# Tuning an antibody against a 2Fe-2S ferredoxin-type protein

The target is a bacterial 2Fe-2S ferredoxin-type domain-containing protein.

Target sequence: MSDLEFQKRTVKIKLYAEEHSFDVEPDETILQAAMNEGLDPPFSCQIGICTTCRAMLKSGKVEMEERDGLTDDEIEEGYVLTCQSHPLTDDVYVDYDV

Starting antibody Fv, numbered sequentially along each chain: VH: QVQLVQSGAEVKKPGASVKVSCKAFGYTFTRNLMHWVRQAPGQGLEWVGWIAPRSGRTKYAQKFQGRVTMTRDTSISTAYMELSRLRSDDTAVYYCARLVLLPGSLALDVWGQGTMVTVSS VL: DIQMTQSPSSVSASVGDRVTIACRASQDIGIFLNWYQQRPGKAPQLLIYAASRLESGVPSRFSGSGSGTDFTLTINSLQPEDFATYYCQQSYTNTLTFGGGTKLEIK

The two are predicted to dock like this:
């Protein structure tokens, strides 16, 4: 697989009524980086087939490695699987409290 | 090979402090939480807290809040746990353990060898 | 706090026996349950994660089952090296809690 050209980017999340900002390394997903910050986001499969790690993308853009766990309606509404998501822009904000 | 190597055994008097080190080998130190777990002689495992080496964030079990301080030095891949105002019931083996994110779980996949801390008058 | 209750606290068994150890969580933790084996004088070692998945190098005589609040570790055809203490541990949150342990002794 070629390098996906992800860059280190700062992401903001809302989790359990609090906002957090942290860096996501090029080889990390948003979920992985949140866990490595000591946050406790929800997850289960981590391979893109369930929706436990989903959050609403409020701003910015991400690329998901797999998204089979989301329905077409969920994707259109703005849901992403954070266990599969890499930030593509510097203004990514995801909301777990939805 | 992933390995956690801890500092040697300590003997302390009540009221003193102890600082145990845990050096990580074979992985990127900032990519996992480091947990501390203790075990009094003949007893079960008791969670003390964790540190996130990337951010320096910590969380401590309520029982230890105010007496424990966890720090790290990322330049030497080493985590530290300092416990102050020691009492005889702090006598235990103290372990560091790495938390990994696995499909369907968080687990402590690699443990240090343990550091015996003995608190006696 | 999520409390983990293990039973029994100890069990005596012979080589070749089948042993079952139970663990109960105070709330639904899905499959976020790990098992550790601790041999005398050694650090604990990860045995099973996600309730039923064997860690690398763990013999197939070990199995785990359960979800929600009730979990079981089973050892089929007990071997001499299996005499150890076994701990369950919830991983539903990163503020970990352990069961009280089950000491498995040779009869």
């Amino acid at each position: 697989m070629s390098d996906l050209e992800f860059q280190k980017r700062t992401v903001k999340i809302k989790l359990y009524a609090e906002e957090h900002s942290f860096d996501v390394e090029p080889d990390e997903t948003i979920l992985q980086a949140a866990m490595n910050e000591g946050l406790d986001p929800p997850f289960s499969c981590q391979i893109g087939i369930c929706t436990t790690c989903r959050a609403m993308l409020k701003s910015g853009k991400v690329e998901m490695e797999e998204r089979d766990g989301l329905t077409d309606d969920e994707i259109e509404e703005g849901y992403v699987l954070t266990c599969q998501s890499h930030p593509l822009t510097d203004d990514v904000y995801v909301d777990y409290d939805v | 090979q992933v390995q956690l190597v801890q500092s040697g055994a300590e003997v302390k008097k009540p009221g003193a402090s102890v600082k145990v080190s845990c050096k990580a080998f074979g992985y990127t130190f900032t990519r996992n939480l480091m947990h501390w777990v203790r075990q009094a002689p003949g007893q079960g495992l008791e969670w003390v807290g964790w540190i996130a080496p990337r951010s320096g964030r910590t969380k401590y079990a309520q029982k230890f809040q105010g007496r424990v301080t966890m720090t790290r030095d990322t330049s030497i891949s080493t985590a530290y746990m300092e416990l102050s105002r020691l009492r005889s019931d702090d006598t235990a083996v103290y372990y560091c353990a790495r938390l990994v994110l696995l499909p369907g779980s968080l687990a402590l996949d690699v443990w240090g060898q343990g550091t015996m801390v003995t608190v006696s008058s | 706090d999520i409390q983990m209750t293990q039973s029994p606290s100890s069990v005596s068994a012979s080589v070749g026996d089948r042993v079952t150890i139970a663990c109960r969580a105070s709330q639904d933790i899905g499959i976020f349950l790990n098992w550790y084996q601790q041999r005398p004088g050694k650090a604990p070692q990860l045995l099973i994660y996600a309730a039923s998945r064997l860690e690398s190098g763990v013999p197939s005589r070990f199995s785990g089952s359960g979800s929600g609040t009730d979990f079981t570790l089973t050892i089929n055809s007990l071997q001499p090296e299996d005499f150890a203490t076994y701990y369950c541990q919830q991983s539903y949150t990163n503020t970990l809690t352990f069961g009280g342990g089950t000491k498995l002794e040779i009869k």

All structures and binding changes here are computational predictions, not measurements.

## Light-chain F32M and T93I

Do light-chain F32M and T93I leave binding unchanged? Yes, predicted binding stays about the same.

In CDR-L1, methionine rests against target F43 as the phenylalanine did, so either hydrophobic side chain seems to serve. In CDR-L3, T93 only grazes target D40, and isoleucine finds no lasting partner. The starting design remains the parent, the one on which the next mutations are made.

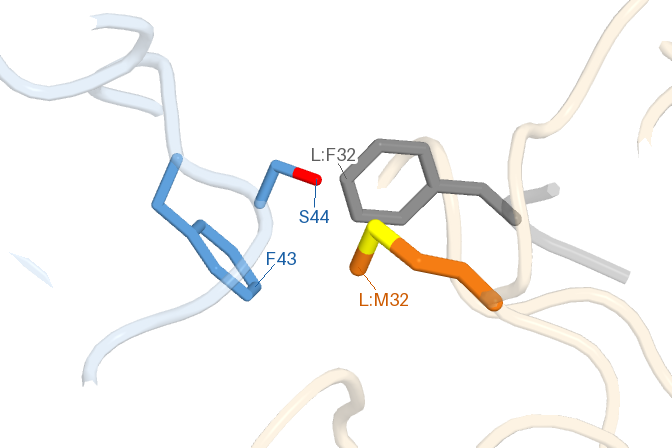
Light-chain F32M is shown near target F43 and S44, with the old side chain gray, the new one orange and target residues blue. Here and below, any dashes link polar atoms that lie close in one sampled model; some don't hold up in repeat predictions, and the text doesn't count them.

## Heavy-chain G104Y

Does the heavy-chain G104Y design bind more tightly than the parent? Yes, it is predicted to.

This CDR-H3 glycine forms a backbone-to-backbone hydrogen bond with target S44. Tyrosine keeps the bond and adds packing against target S44 and C45, probably covering surface that glycine leaves bare. Heavy-chain A52 loses its contact with target E37, but the design becomes the parent.

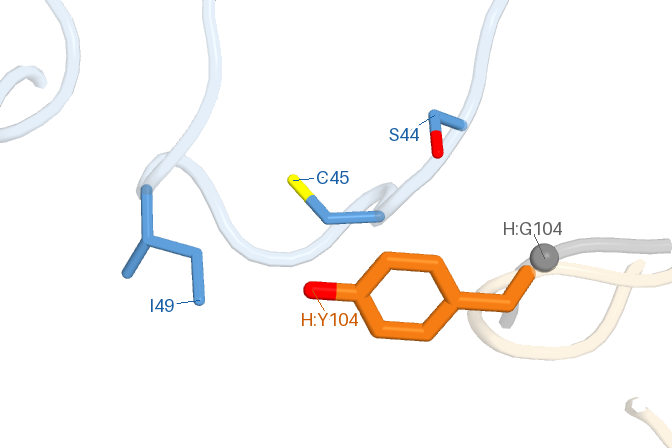
Heavy-chain G104Y is shown with target S44, C45 and I49.

## Heavy-chain R54T and L102T

How would you characterise binding after heavy-chain R54T and L102T? It is predicted to be severely impaired.

In the parent, R54 in CDR-H2 forms a salt bridge with target E28 and leans on E37, while the backbone of L102 in CDR-H3 bonds to target Q46. The mutant cannot be placed reliably on the target, so its contacts are unknown. Losing a positive charge beside acidic residues is a plausible cause, though either mutation could contribute. Neither is kept.

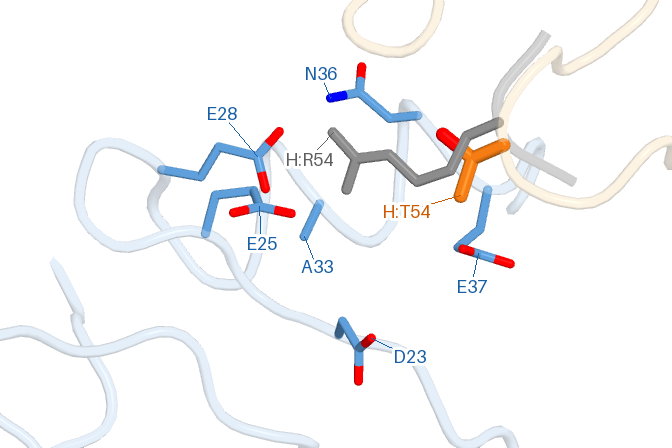
Heavy-chain R54T is shown with target residues including D23, E28 and E37.

## Heavy-chain M34I and light-chain F32A

What do heavy-chain M34I and light-chain F32A do to recognition of the target? Predicted recognition looks essentially the same.

Heavy-chain position 34, in CDR-H1, has no stable target contact with either side chain. Light-chain A32 gives up the ring's packing against target F43, which suggests that this contact is dispensable. The parent stays.

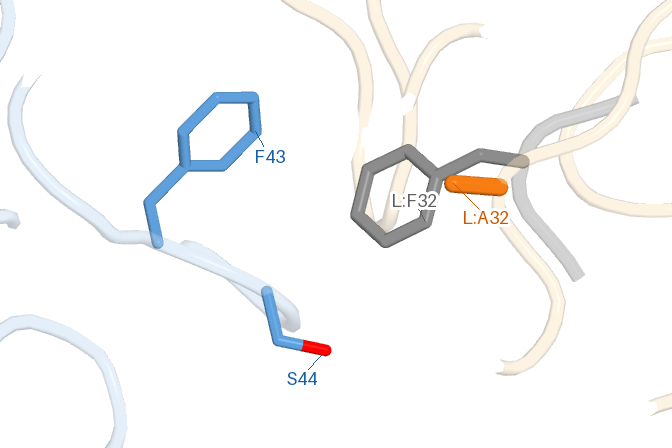
Light-chain F32A is shown with target F43 and S44.

## Heavy-chain L101G

Is heavy-chain L101G affinity-enhancing, affinity-reducing or neutral? It is predicted to reduce affinity.

This CDR-H3 leucine lies against target Q32 and M35, whereas glycine merely brushes Q46. Heavy-chain A52 regains target E37 and the heavy-chain S105 backbone bonds to target Q46, but these apparently cannot replace the lost packing. Glycine may also loosen the loop. Leucine is retained.

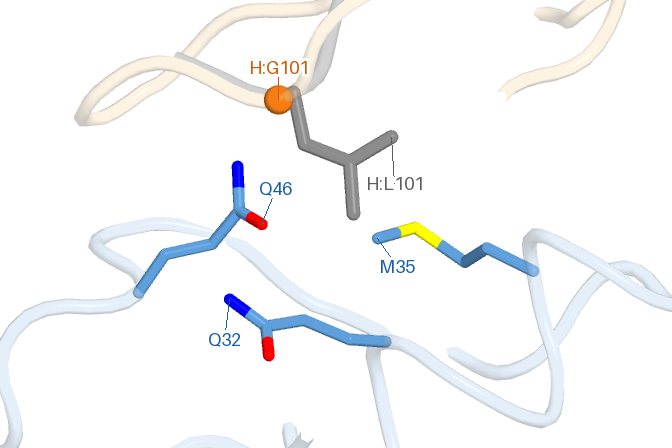
Heavy-chain L101G is shown with target Q32, M35 and Q46.

## Heavy-chain S105G and light-chain N94Q

Would you agree or disagree that heavy-chain S105G with light-chain N94Q makes a better binder? The prediction agrees: it binds better.

In CDR-H3, S105 only skims target F43, S44 and Q46, while glycine makes a backbone hydrogen bond to Q46. In CDR-L3, N94 hardly reaches target G38, while the longer glutamine bonds to the target L39 backbone and packs against D40. Light-chain F32 loses target F43. This comparison alone cannot divide the credit, and both mutations enter the parent.

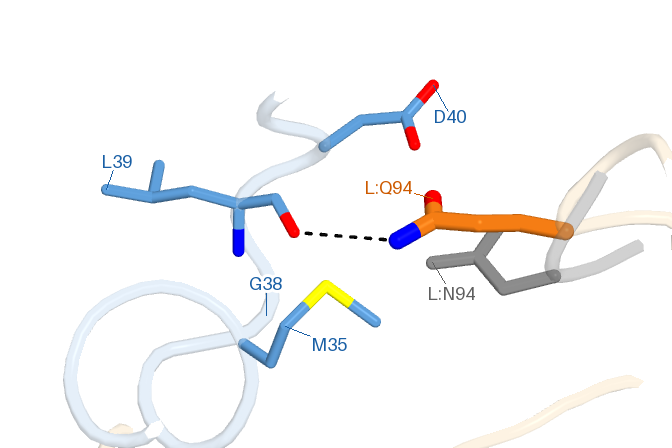
Light-chain N94Q is shown with target M35, G38, L39 and D40.

## Heavy-chain Y104G and light-chain Q94N

Is binding unchanged by heavy-chain Y104G and light-chain Q94N? No, predicted binding falls sharply.

Both restore starting residues. Glycine keeps a backbone bond to target C45 but loses the packing there and the bond to S44. Asparagine loses the bond to target L39 and scarcely meets D40. Although light-chain F32 recovers target F43, weakening two sites at once seems to cost far more. Both reversions are discarded.

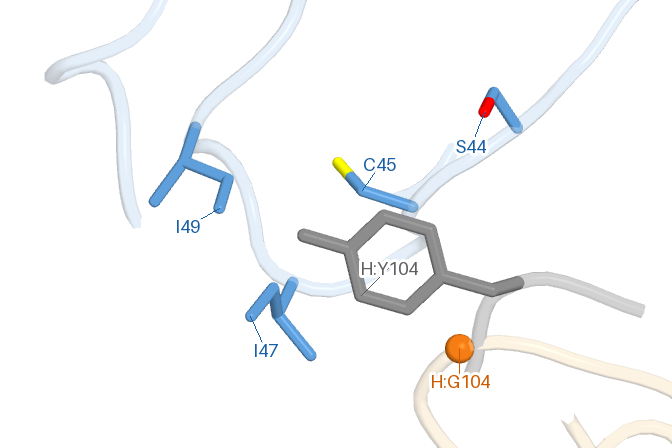
Heavy-chain Y104G is shown with target S44, C45, I47 and I49.

## Heavy-chain R57W and L106Y

Do heavy-chain R57W and L106Y give tighter binding than the parent? No, modelled binding is weaker.

R57 in CDR-H2 bonds to the target E37 backbone and rests on G38, while tryptophan only grazes E37. In CDR-H3, Y106 adds target M35 to leucine's contact with F43. However, heavy-chain P103, Y104 and G105 lose interactions with target I47, C45 and Q46, respectively, so the added bulk may displace the loop. The parent is unchanged.

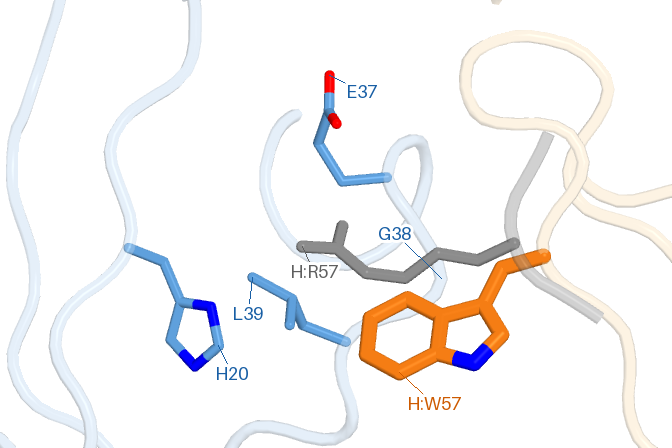
Heavy-chain R57W is shown with target H20, E37, G38 and L39.

## Heavy-chain R57N and L101N

What is the binding outcome of heavy-chain R57N and L101N? Computed binding is impaired.

N57 preserves the bond to the target E37 backbone but loses G38. N101 holds only target M35, where leucine also reaches Q32 and Q46. On the light chain, Q94 loses target D40 and F32 regains F43. A small polar residue at heavy-chain 101 probably covers this patch poorly, echoing glycine, though R57N may share the blame. Neither carries forward.

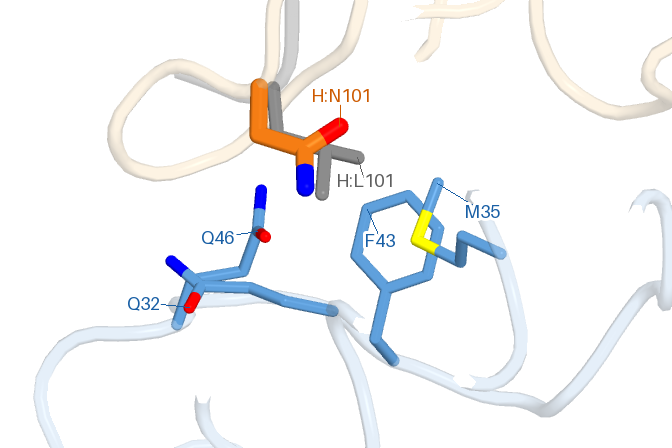
Heavy-chain L101N is shown with target Q32, M35, F43 and Q46.

## Heavy-chain G105S

How does heavy-chain G105S affect recognition? In the model, it hardly changes.

Serine loses glycine's backbone bond to target Q46 and only brushes F43 and Q46. Heavy-chain Y104 also loses its backbone bond to target C45. Since this lone reversion costs so little, light-chain N94Q probably supplies most of the earlier paired gain. The parent keeps glycine.

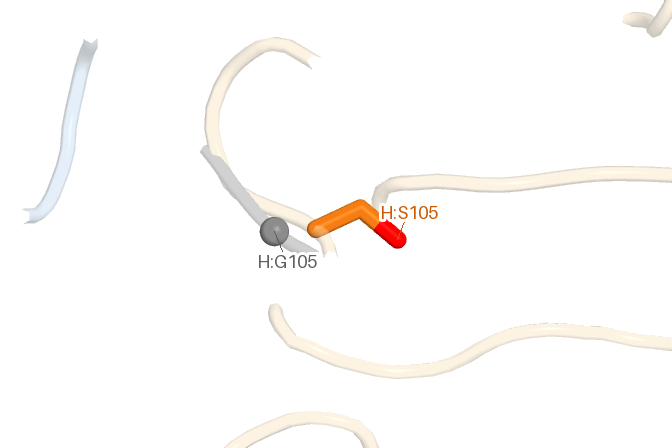
Heavy-chain G105S is shown with no target residue near enough to draw.

## Heavy-chain R31N and L33M

Would you class heavy-chain R31N with L33M as raising, lowering or preserving affinity? The pair lowers predicted affinity.

R31 in CDR-H1 forms salt bridges with target D27 and E28 and packs against E25 and E28. Neutral asparagine retains only the backbone bond to target N36. Nearby, M33 settles against target G38, which leucine hardly touches, and light-chain F32 regains target F43. The lost charge pairing likely outweighs that packing, and both mutations are dropped.

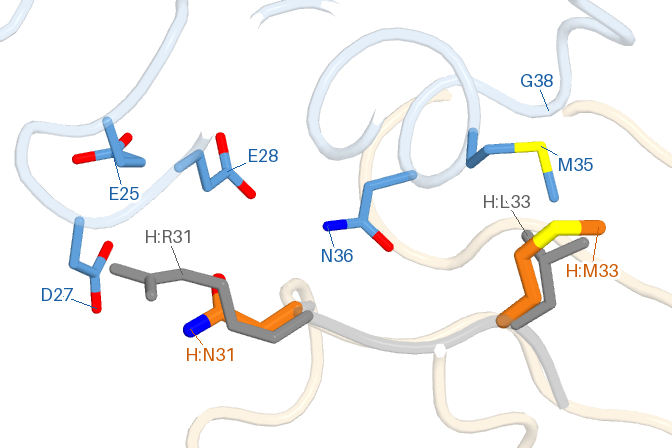
Heavy-chain R31N and L33M are shown with target E25, D27, E28, M35, N36 and G38.

## Heavy-chain T30Q and Y104A

Is it fair to claim that heavy-chain T30Q with Y104A beats the parent? No, it is expected to bind worse.

In CDR-H1, Q30 loses only a faint contact with target N36. A104 loses tyrosine's packing on target C45 and its backbone bonds to S44 and C45. Heavy-chain L102 and G105 also lose their bonds to target Q46, and P103 leaves target I47, while the light chain gains contacts with target F43 and G38. Tyrosine may help seat CDR-H3, though its effect is not isolated here. The parent stands.

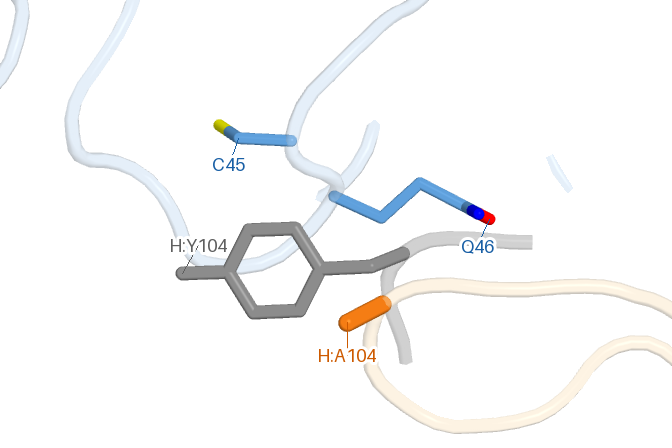
Heavy-chain Y104A is shown with target C45 and Q46, the old binder laid onto the new pose.

## Heavy-chain W50T and P103H

Does binding stay the same with heavy-chain W50T and P103H? No, computed binding goes down.

W50 in CDR-H2 lies against target G38, where the absence of a side chain lets a broad ring approach the backbone. Threonine loses that contact, as does heavy-chain R57. In CDR-H3, histidine still meets target I47 as proline does. The contacts point toward W50T, but losing proline's rigidity could matter too. Neither is adopted.

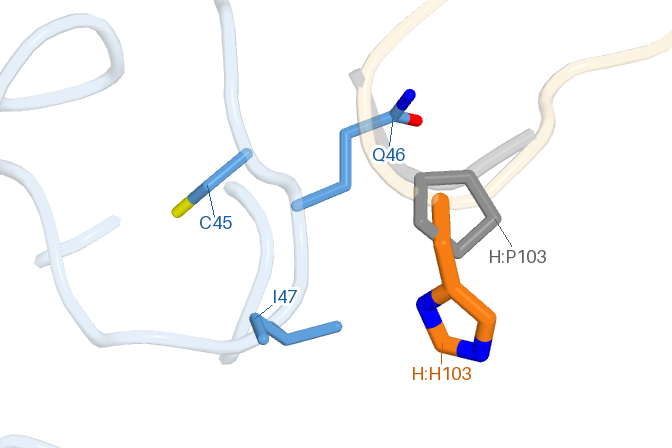
Heavy-chain P103H is shown with target C45, Q46 and I47.

## Heavy-chain R57K and L101F

Does the design with heavy-chain R57K and L101F hold the target more tightly? No, predicted binding is essentially unchanged.

Lysine stays against target G38 but drops the bond to the E37 backbone. Phenylalanine keeps target Q32 and M35 and trades Q46 for N36. Heavy-chain R31 also loses its salt bridge with target E28. The mutations may each be neutral or may cancel, and the parent stays.

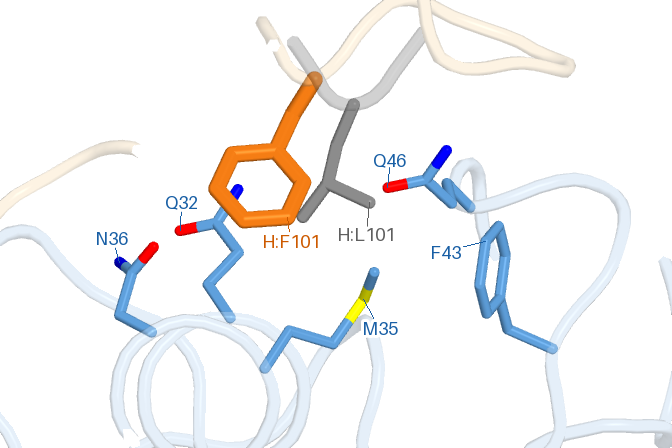
Heavy-chain L101F is shown with target Q32, M35, N36, F43 and Q46.

## Heavy-chain S55N and L101F

How would you describe binding with heavy-chain S55N and L101F? It is predicted to improve.

S55 in CDR-H2 rests against target E37 and bonds to its backbone. Asparagine, whose amide can both donate and accept hydrogen bonds, keeps that bond and also bonds to the E37 side chain. F101 again covers target Q32, M35 and N36. The previous design hints that S55N matters, but R57K could have masked a benefit from phenylalanine there. Both mutations join the parent.

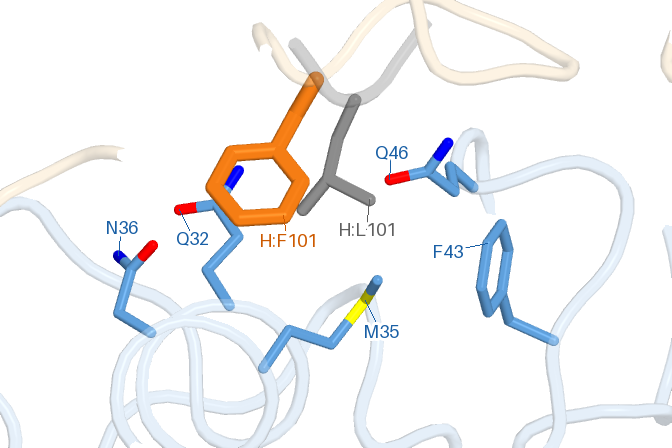
Heavy-chain L101F is shown among target Q32, M35, N36, F43 and Q46.

## Heavy-chain N55L and light-chain Q94V

What happens to recognition with heavy-chain N55L and light-chain Q94V? Predicted recognition suffers.

Both replace amides with side chains that cannot hydrogen bond. Leucine loses the bonds to target E37. Valine loses those to the target G38 and L39 backbones, along with packing on D40, and only grazes M35. Heavy-chain R54 also shifts its salt bridge from target E28 to E37. The lost polar contacts are the likely cause, and neither mutation is kept.

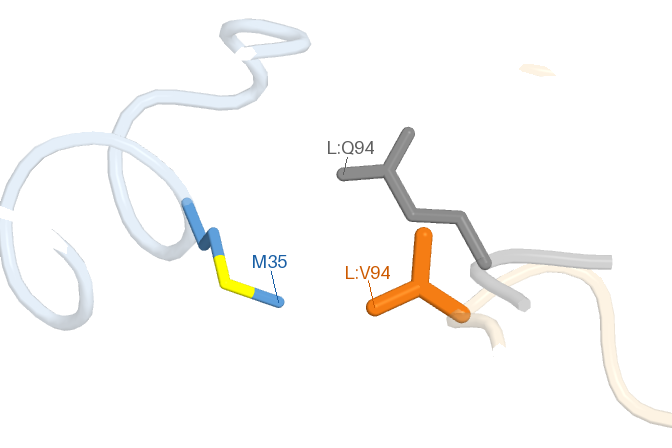
Light-chain Q94V is shown with target M35, the old binder laid onto the new pose.

## The resulting design and what the target wants

The best design carries heavy-chain S55N, L101F, G104Y and S105G with light-chain N94Q. It is predicted to bind far better than the start, with moderate confidence in the modelled interface.

Final sequence: VH: QVQLVQSGAEVKKPGASVKVSCKAFGYTFTRNLMHWVRQAPGQGLEWVGWIAPRNGRTKYAQKFQGRVTMTRDTSISTAYMELSRLRSDDTAVYYCARLVFLPYGLALDVWGQGTMVTVSS VL: DIQMTQSPSSVSASVGDRVTIACRASQDIGIFLNWYQQRPGKAPQLLIYAASRLESGVPSRFSGSGSGTDFTLTINSLQPEDFATYYCQQSYTQTLTFGGGTKLEIK

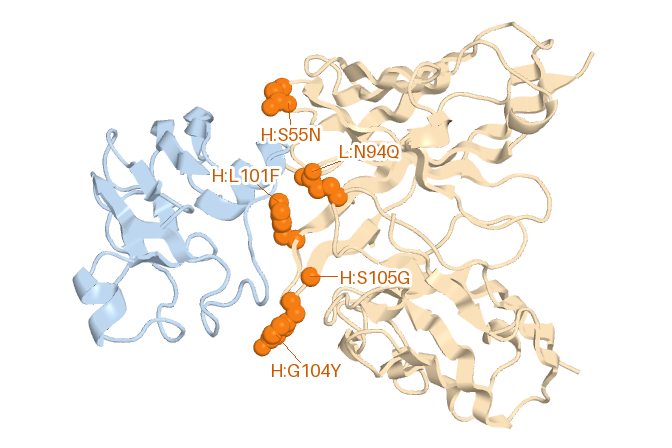
The final complex is shown with the target pale blue, the binder pale orange and side chains that differ from the start as orange spheres.

The predictions favor substantial side chains at two heavy-chain CDR-H3 positions: tyrosine at 104, against target C45, I47 and I49, and leucine or phenylalanine at 101, over target Q32 and M35. Single mutations support the importance of both positions.

The other preferences rest mostly on paired mutations and are less certain. Heavy-chain R31 and R54 supply positive charge to acidic target E25, D27 and E28. Amides at heavy-chain 55 and light-chain 94 hydrogen bond along target E37 to L39, with glutamine's reach preferred at 94, and heavy-chain W50 covers target G38.

Light-chain 32 and heavy-chain 105 appear tolerant of the changes tried. The predictions argue against shrinking heavy-chain 50, 101 or 104, removing the charge at heavy-chain 31 or 54, making the two amides hydrophobic, or putting bulky aromatics at heavy-chain 57 and 106 together.